Engineer: The target is the flagellar biosynthesis repressor FlbT from Pseudomonadota: MGMGGGLKITLRAGERIFVNGGVLKVDRKVSIELMNDVIFLLEQHVMKPEETTTPLRQLYFMVQMMLMDPALHMKARTMAKESVANLLASVSDGRILQGLMEVSGLLDTDRPFEALKKVRMLLPLEASSAKTHEPSKEVA

The starting design is an antibody Fv: VH: QVQLVQSGAEVKKPGASVKVSCKASGYTFTFHPMNWVRQAPGQGLEWMGDIRLKSGVAQYDKKFQGRVTMTRDTSISTAYMELSRLRSDDTAVYYCAREDDGDYRNRSFDVWGQGTTVTVSS VL: DIQMTQSPSFLSASVGDRVTITCRASQGDDKSLAWYQQKPEKAPKRLIYAASSLQSGVPSRFSGSGSGTEFTLTISSLQPEDFATYYCQQDHLEGITFGQGTKLEIK

Computed backbone of the complex, before any changes:
């Protein structure tokens, strides 16, 4: 689809955006337009190491490393695929299982930006499942 | 379940300040900017400002610049809006609203708090 | 200053009617238009985002369209629970602007 305008992003003074492994910081409020397909991550979606307190947050962090550090791309991908495999074996929530299968496919075809977005959508479901999870259910 | 639960109603005198809290649950708090919107009785929605919860950087509408302060405590997933030097025309319901950030294309609010009524009367 | 003007401001219609509400922006380059429904004494609820995307859980009788400076919210077959006030909202560099609202009453 020829969307000529591309994606517009508004940044506040001092905010950062990560683009293709580079980091940009703006000194005033601006609107930028990404004129073509690029790998990017907004500062608000960067997960810090101390926030990786759950298995899905750990998966998020691994996929995030694929986007933020080209030198670590392949190692992070390997770690993320292992994490997905382990989670598929242990998680019982059907919505999380379906999402993880999609993440697995995206990692297999080297689409980490889309994988990160999918994991981000699963994070709220993990919190909900943990509160209501029945301990006797086994994951096949 | 994604929820925003706000603090209770407040009755204030002119010249006072009010601080409304908004506790978030069911999602990654710092991934979504928080917005504050008010509605005077019988009137429409009025945007007051937003705060980027990871950085703590806020932006305020010109009408409220100098009287409003938006903050957060990430350790308890709670955002705050404080409005000072209250006037009778600040009587309104104050809402917190979570900014949707799904595909980065726009800023709209997919989850709202229940509202906090602030009444300013002498 | 960006302004959002909705029309009509007030609308009375019967169950089953097709209803259209229009929102006009003073600036036409922003693609982030949303529509909200607000019932009395309740918080607003998002119906449409990105001009035409339907919020999950919102009935398919609601649809949004438009681009540039003119956008519409359509309810294809009005139901009794659709009595509410409707707001459009646009994102821009200086912040967020809401339309003045359209109050819809069911006959």
């Amino acid at each position: 689809m020829g969307m000529g305008g591309g994606l517009k992003i508004t940044l506040r003074a001092g905010e950062r955006i990560f683009v293709n492994g580079g980091v940009l910081k703006v000194d005033r409020k601006v609107s930028i337009e990404l004129m073509n397909d690029v790998i990017f991550l907004l500062e608000q979606h960067v997960m810090k190491p101390e926030e990786t307190t759950t298995p899905l947050r750990q998966l998020y962090f691994m996929v995030q490393m694929m986007l933020m550090d080209p030198a670590l791309h392949m190692k992070a991908r390997t770690m993320a695929k292992e994490s997905v495999a382990n989670l598929l074996a242990s998680v019982s929530d059907g919505r999380i299982l379906q999402g993880l299968m999609e993440v697995s496919g995206l990692l297999d075809t080297d689409r980490p930006f889309e994988a990160l977005k999918k994991v981000r959508m699963l994070l709220p479901l993990e919190a909900s499942s943990a509160k209501t999870h029945e301990p006797s259910k086994e994951v096949a | 379940q994604v929820q925003l639960v706000q603090s209770g109603a407040e009755v204030k005198k002119p010249g006072a300040s009010v601080k409304v809290s908004c506790k978030a649950s069911g999602y990654t708090f710092t991934f979504h900017p928080m917005n504050w919107v008010r509605q005077a009785p019988g009137q429409g929605l009025e945007w007051m400002g937003d705060i980027r919860l990871k950085s703590g950087v806020a932006q305020y509408d010109k009408k409220f610049q100098g009287r409003v302060t938006m903050t957060r405590d990430t350790s308890i997933s709670t955002a705050y809006m404080e409005l000072s030097r209250l006037r009778s025309d600040d009587t309104a319901v104050y809402y917190c609203a979570r900014e949707d950030d799904g595909d980065y294309r726009n800023r709209s609010f997919d989850v709202w708090g229940q509202g906090t009524t602030v009444t300013v009367s002498s | 200053d960006i302004q959002m003007t909705q029309s009509p401001s007030f609308l009375s219609a019967s169950v089953g009617d097709r209803v259209t509400i229009t929102c006009r922006a003073s600036q036409g380059d922003d693609k982030s238009l949303a529509w909200y429904q607000q019932k009395p004494e309740k918080a607003p609820k998002r119906l449409i985002y990105a001009a035409s995307s339907l919020q999950s859980g919102v009935p398919s009788r609601f649809s949004g369209s438009g681009s540039g400076t003119e956008f519409t919210l359509t309810i294809s077959s009005l139901q009794p629970e659709d009595f509410a006030t409707y707001y459009c909202q646009q994102d821009h560099l200086e912040g967020i602007t809401f339309g003045q609202g359209t109050k819809l009453e069911i006959k």

How does it sit?

Analyst: All structures and binding changes here are computed predictions, not observations. HC and LC mark the binder's heavy and light chains, each numbered sequentially; unlabelled residues are FlbT's. HC Phe31 nestles among His45, Met47, Tyr60 and Arg120. HC Asp50 pairs with Arg12, HC Lys54 pairs with Glu51, and the light chain meets Lys29.

Engineer: The first trial puts arginine in place of both HC Thr30, which grazes Gln44 and Glu51, and that nestled HC Phe31. What happens?

Analyst: Predicted affinity falls sharply. No reliable pose emerges, so contacts cannot explain why.

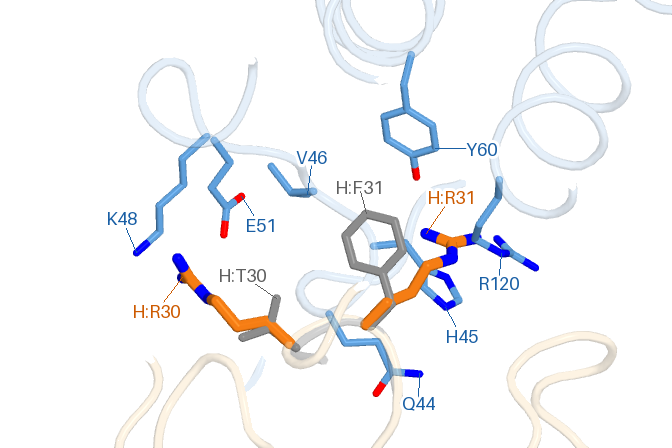
HC Arg30 and Arg31 are overlaid on the earlier pose near His45 and Glu51, with old side chains gray, new ones orange and target residues blue. In every panel, a dashed line is a polar contact in that particular model; some don't hold up in repeat predictions, and the text doesn't count them.

Engineer: What about asparagine in place of the same HC Phe31, with isoleucine in place of HC Arg105, which rests against Leu7?

Analyst: This is expected to be a much weaker binder, again without a dependable pose. Both trials remove the phenyl ring, though neither isolates it.

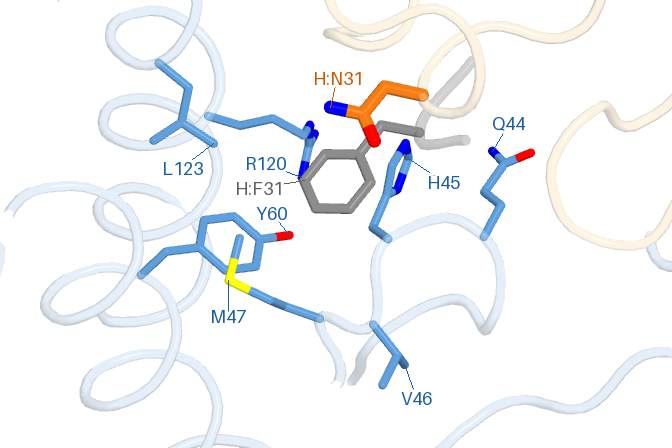
Asparagine replaces HC Phe31 near His45 and Tyr60.

Engineer: Next come glutamine in place of HC Asp50 and histidine in place of HC Arg52. The originals form salt bridges with Arg12 and Glu15, respectively.

Analyst: Predicted affinity falls. Lost charge pairing is a plausible cause, but the pose is uncertain.

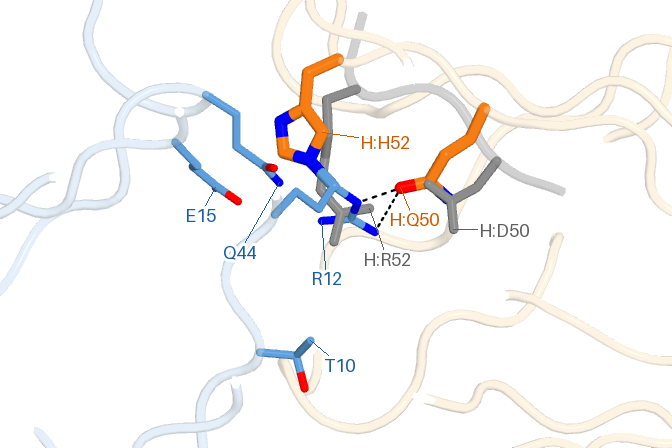
HC Gln50 and His52 appear near Arg12 and Glu15.

Engineer: Consider methionine in place of HC Pro33, threonine in place of HC Asp101 and tyrosine in place of LC Leu93. The proline touches Gln44, the aspartate His45 and Arg120, and the leucine Lys29 and Val30.

Analyst: A weaker binder is expected. The methionine reaches Arg12, but the threonine and tyrosine only skim the target, so lost hydrogen bonds may contribute.

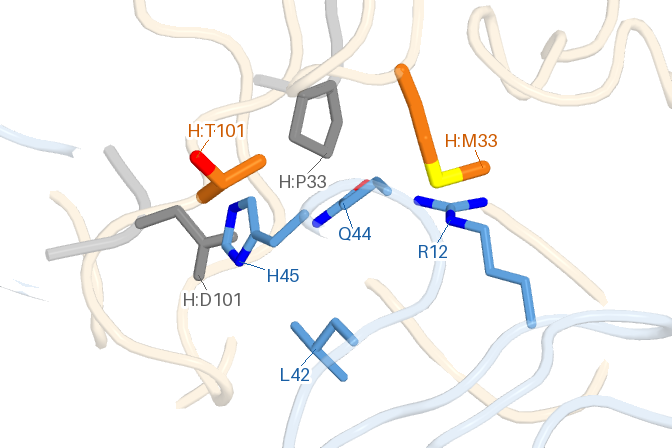
HC Met33 and Thr101 are shown with Arg12 and His45.

Engineer: And isoleucine in place of both HC Asn106, which has no steady contact, and HC Arg107, which lies near Arg12?

Analyst: Predicted affinity rises, making this the running best. HC Ile107 lies against Thr10, while HC Ile106 stays unengaged. Relieving repulsion between two arginines probably outweighs the polar contacts lost at Glu15 and His45.

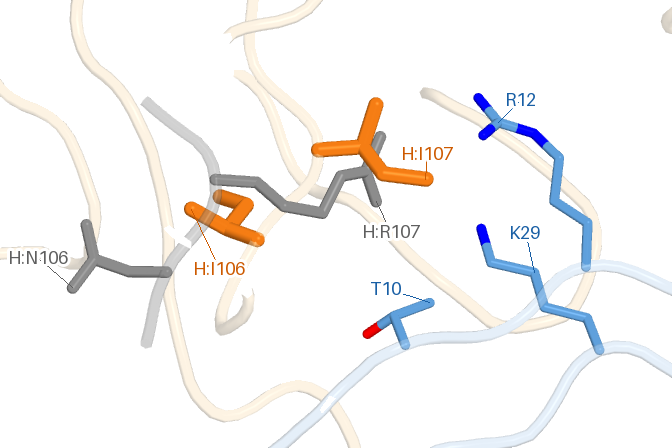
HC Ile106 and Ile107 appear with Thr10 and Arg12.

Engineer: On that design, take aspartate in place of HC Tyr104 and histidine in place of HC Arg105. The tyrosine contacts Leu7, Ile9, Phe40 and Leu42 and hydrogen-bonds to Thr10 and Arg120; the arginine brushes Lys8 and Thr10.

Analyst: It is expected to be a stronger binder, and both changes join the running best. The new residues hardly touch FlbT, but HC Asp103 gains salt bridges to Lys117 and Arg120, and LC Asp91 hydrogen-bonds to Thr10. A more negative loop may suit that basic patch.

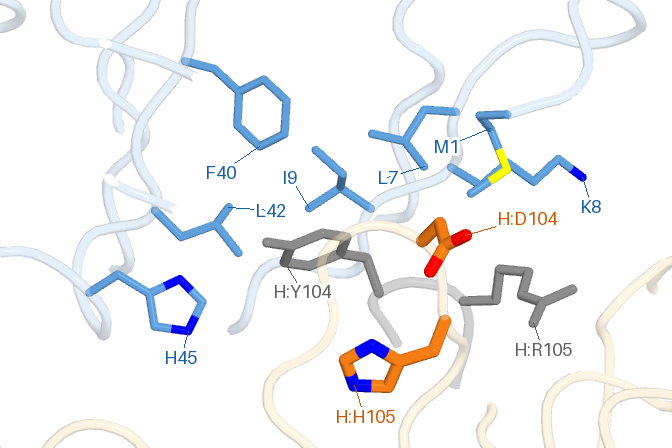
HC Asp104 and His105 are drawn with Leu7 and Lys8.

Engineer: How about leucine in place of HC Phe31, whose pocket now includes Leu123, and isoleucine in place of HC Asp103, the partner of Lys117 and Arg120?

Analyst: Predicted affinity falls steeply. The leucine only grazes the pocket, and the isoleucine cannot form salt bridges. Either loss could matter.

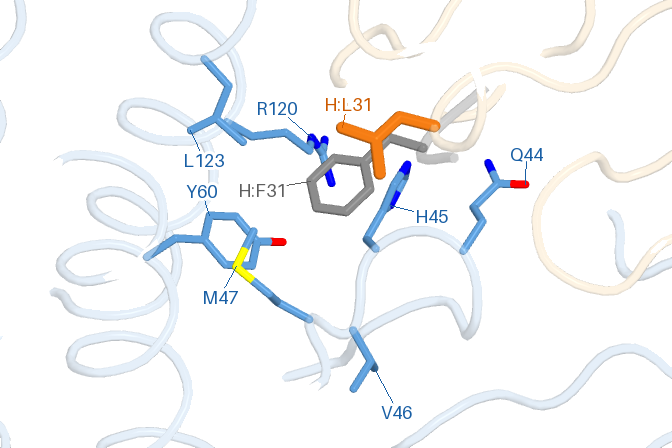
Leucine replaces HC Phe31 beside His45 and Leu123.

Engineer: Now arginine goes in place of HC Ile107, which skims Thr10 and Arg12, and phenylalanine in place of LC His92, whose backbone hydrogen-bonds to Lys29.

Analyst: That is expected to be a weaker binder than the running best. The backbone bond survives, but positive charge returns beside Arg12, consistent with renewed repulsion.

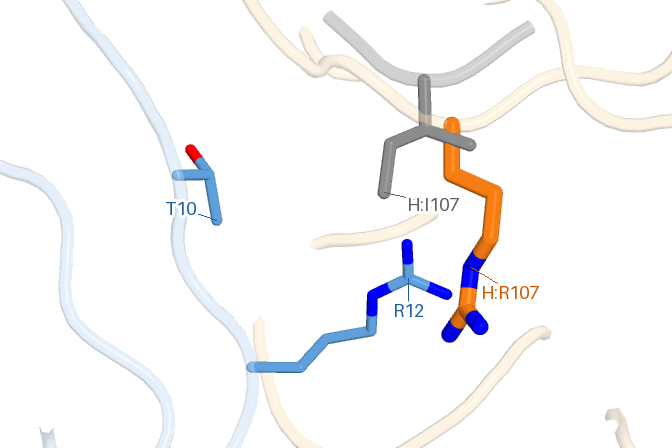
Arginine replaces HC Ile107 near Thr10 and Arg12.

Engineer: What follows from isoleucine in place of HC Thr28, lightly touching Arg57 and Leu123, and proline in place of HC Asp101, now paired with Arg120?

Analyst: A large fall in predicted affinity. The isoleucine settles against Arg57 and Leu123, but the proline forfeits the salt bridge, and HC Asp103 loses Lys117. Besides removing charge, proline may constrain the loop unfavorably.

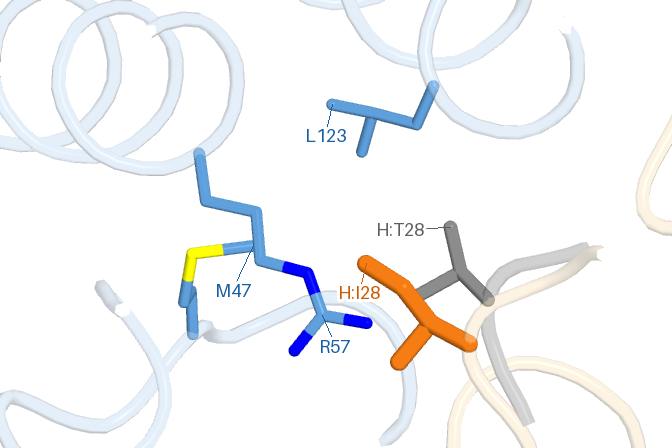
Isoleucine replaces HC Thr28 beside Arg57 and Leu123.

Engineer: Suppose glutamine sits in place of HC Asp50, paired with Arg12, and asparagine in place of LC Asp91, which pairs with Lys29 and hydrogen-bonds to Thr10.

Analyst: Predicted affinity falls. The glutamine still touches Arg12 and the asparagine hydrogen-bonds to Lys29, but neutral amides seem poor substitutes for those salt bridges.

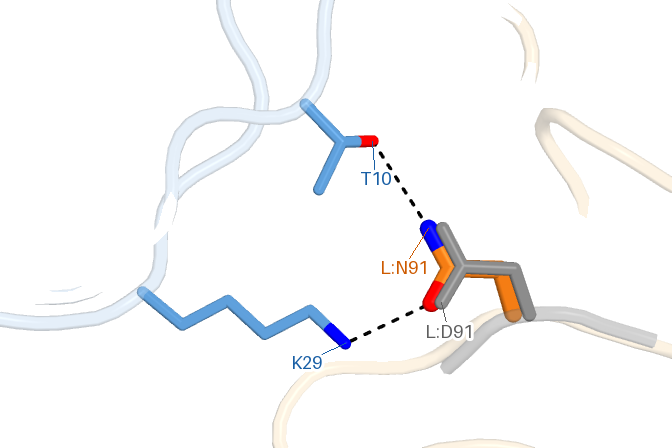
Asparagine replaces LC Asp91 near Thr10 and Lys29.

Engineer: Next is isoleucine in place of HC Glu99, another partner of Arg12, with tryptophan in place of HC Asp103, which bridges Lys117 and Arg120.

Analyst: A far weaker binder is expected. The tryptophan packs widely, including against Leu41, Phe113 and Leu116, but both acids' salt bridges vanish and the pose shifts. The added hydrophobic contact apparently cannot compensate.

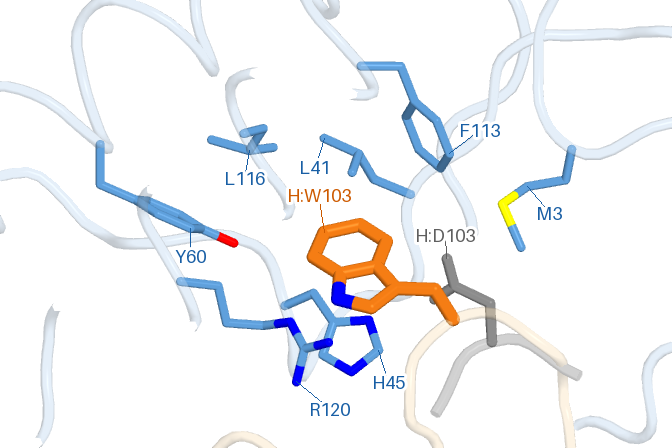
Tryptophan replaces HC Asp103 near Phe113 and Leu116.

Engineer: Take asparagine in place of HC Thr30, arginine in place of HC Glu99 and glycine in place of LC Asp91. The threonine hydrogen-bonds to Glu51, and the acids pair with Arg12 and Lys29, respectively.

Analyst: Predicted affinity falls a long way. Those interactions disappear and the binder shifts. Reversing a charge that faced Arg12 is a likely contributor, though it is not isolated.

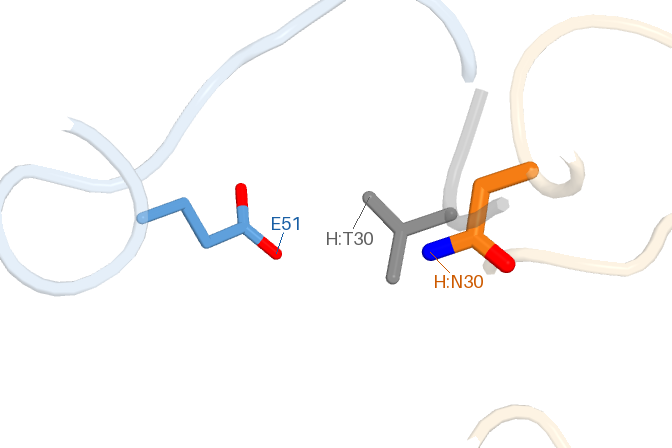
Asparagine replaces HC Thr30 near Glu51.

Engineer: What of phenylalanine in place of HC Tyr27, serine in place of HC Thr28 and tyrosine in place of HC Phe31? The first original brushes Pro124 and Ala127, the second Arg57 and Leu123, and the third fills its pocket.

Analyst: The variant is expected to be a weaker binder. The serine hydrogen-bonds to Arg120's backbone. HC Tyr31 keeps His45, Tyr60 and Arg120 but loses Met47 and Leu123, and HC Asp103 loses its salt bridges. Even conservative changes may disturb a neighboring loop.

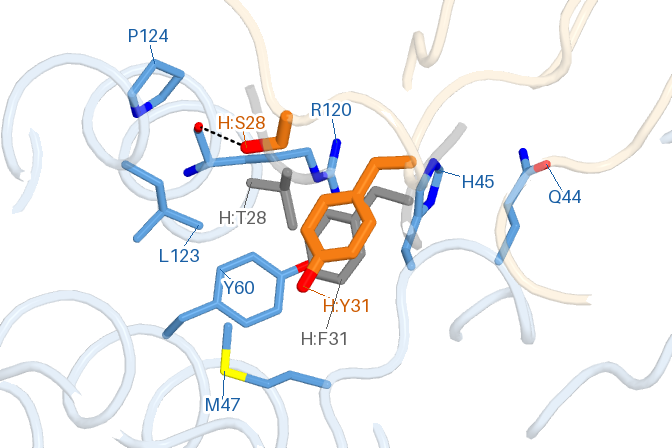
HC Ser28 and Tyr31 appear with Tyr60 and Arg120.

Engineer: And isoleucine in place of HC Asp104, which grazes Leu7 and Lys8, plus glycine in place of LC His92, backbone-bonded to Lys29?

Analyst: Here predicted affinity falls. Contacts at both positions change little, and although LC Asp91 loses its bond to Thr10, the cause remains unclear.

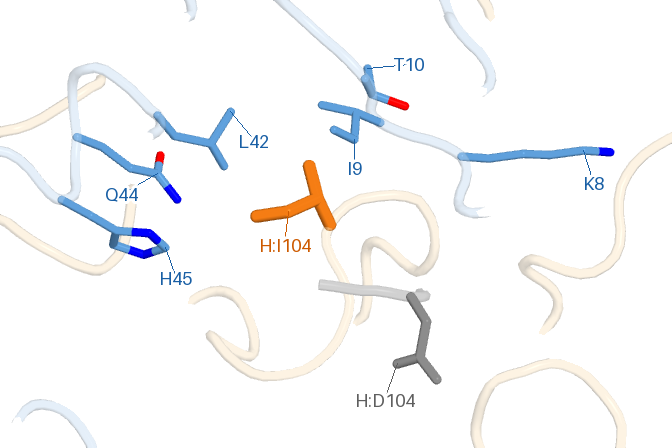
Isoleucine replaces HC Asp104 near Lys8, with the old binder overlaid on the new pose.

Engineer: Consider glutamine in place of HC Phe31, tyrosine in place of HC Pro33 and histidine in place of HC Ile106. The phenylalanine occupies its pocket, the proline meets Gln44, and the isoleucine has no steady partner.

Analyst: This is expected to be a much weaker binder. The tyrosine reaches Arg12 and Glu15, but the glutamine packs only against Arg120, again suggesting that the phenyl ring matters.

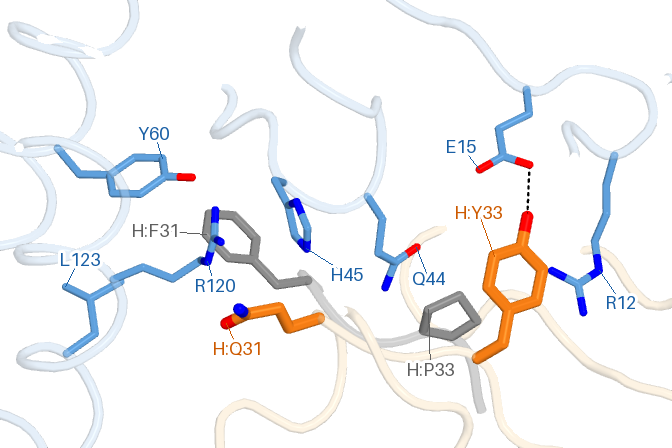
HC Gln31 and Tyr33 are shown with Arg12, Glu15 and Arg120.

Engineer: How about valine in place of HC Thr28, methionine in place of HC Arg52 and phenylalanine in place of HC Ile107? The threonine skims Arg57 and Leu123, and the isoleucine Thr10 and Arg12. The arginine touches Arg12, pairs with Glu15 and hydrogen-bonds to Ala13's backbone.

Analyst: Predicted affinity rises, and this becomes the running best. Valine and phenylalanine pack where their predecessors only skimmed, while methionine lies against Arg12 and Glu15 without the polar bonds. Closer packing and less positive charge near Arg12 may both help, but no single change can be credited.

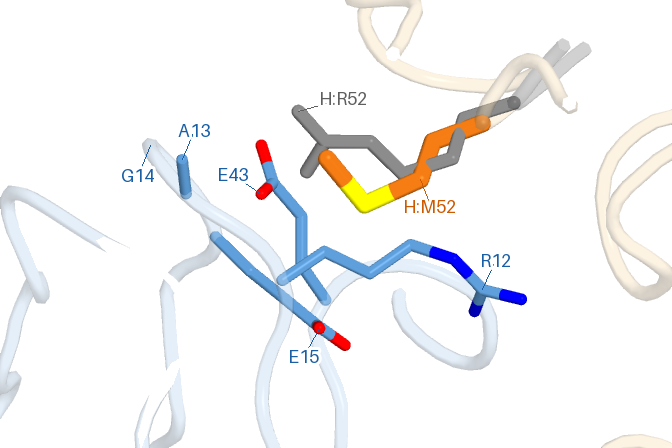
Methionine replaces HC Arg52 beside Arg12 and Glu15.

Engineer: Which design is best overall?

Analyst: That one, which is expected to be a far stronger binder than the start and has a confidently modelled interface. It carries HC Val28, Met52, Asp104, His105, Ile106 and Phe107: VH: QVQLVQSGAEVKKPGASVKVSCKASGYVFTFHPMNWVRQAPGQGLEWMGDIMLKSGVAQYDKKFQGRVTMTRDTSISTAYMELSRLRSDDTAVYYCAREDDGDDHIFSFDVWGQGTTVTVSS VL: DIQMTQSPSFLSASVGDRVTITCRASQGDDKSLAWYQQKPEKAPKRLIYAASSLQSGVPSRFSGSGSGTEFTLTISSLQPEDFATYYCQQDHLEGITFGQGTKLEIK

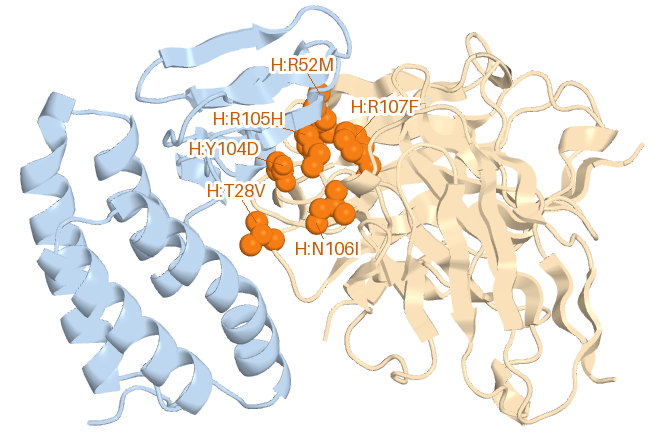
The final complex shows FlbT in pale blue and the binder in pale orange, with changed side chains as orange spheres.

Engineer: So what does FlbT want from a binder?

Analyst: The predictions favor phenylalanine at HC 31, in the pocket around His45 and Tyr60, and acids facing the target's basic residues: HC Asp50 and Glu99 at Arg12, HC Asp101 and Asp103 at the patch of Lys117 and Arg120, and LC Asp91 at Lys29. HC Thr30 and Lys54 hold Glu51, although the lysine is never varied. Around this core, they favor hydrophobic side chains at HC 28, 52 and 107, and aspartate with histidine at HC 104 and 105.

They disfavor positive charge beside Arg12, trading salt bridges for amides or hydrophobic bulk, and replacing HC Phe31, even with leucine or tyrosine. Because every trial combines changes, each single-position preference remains an inference.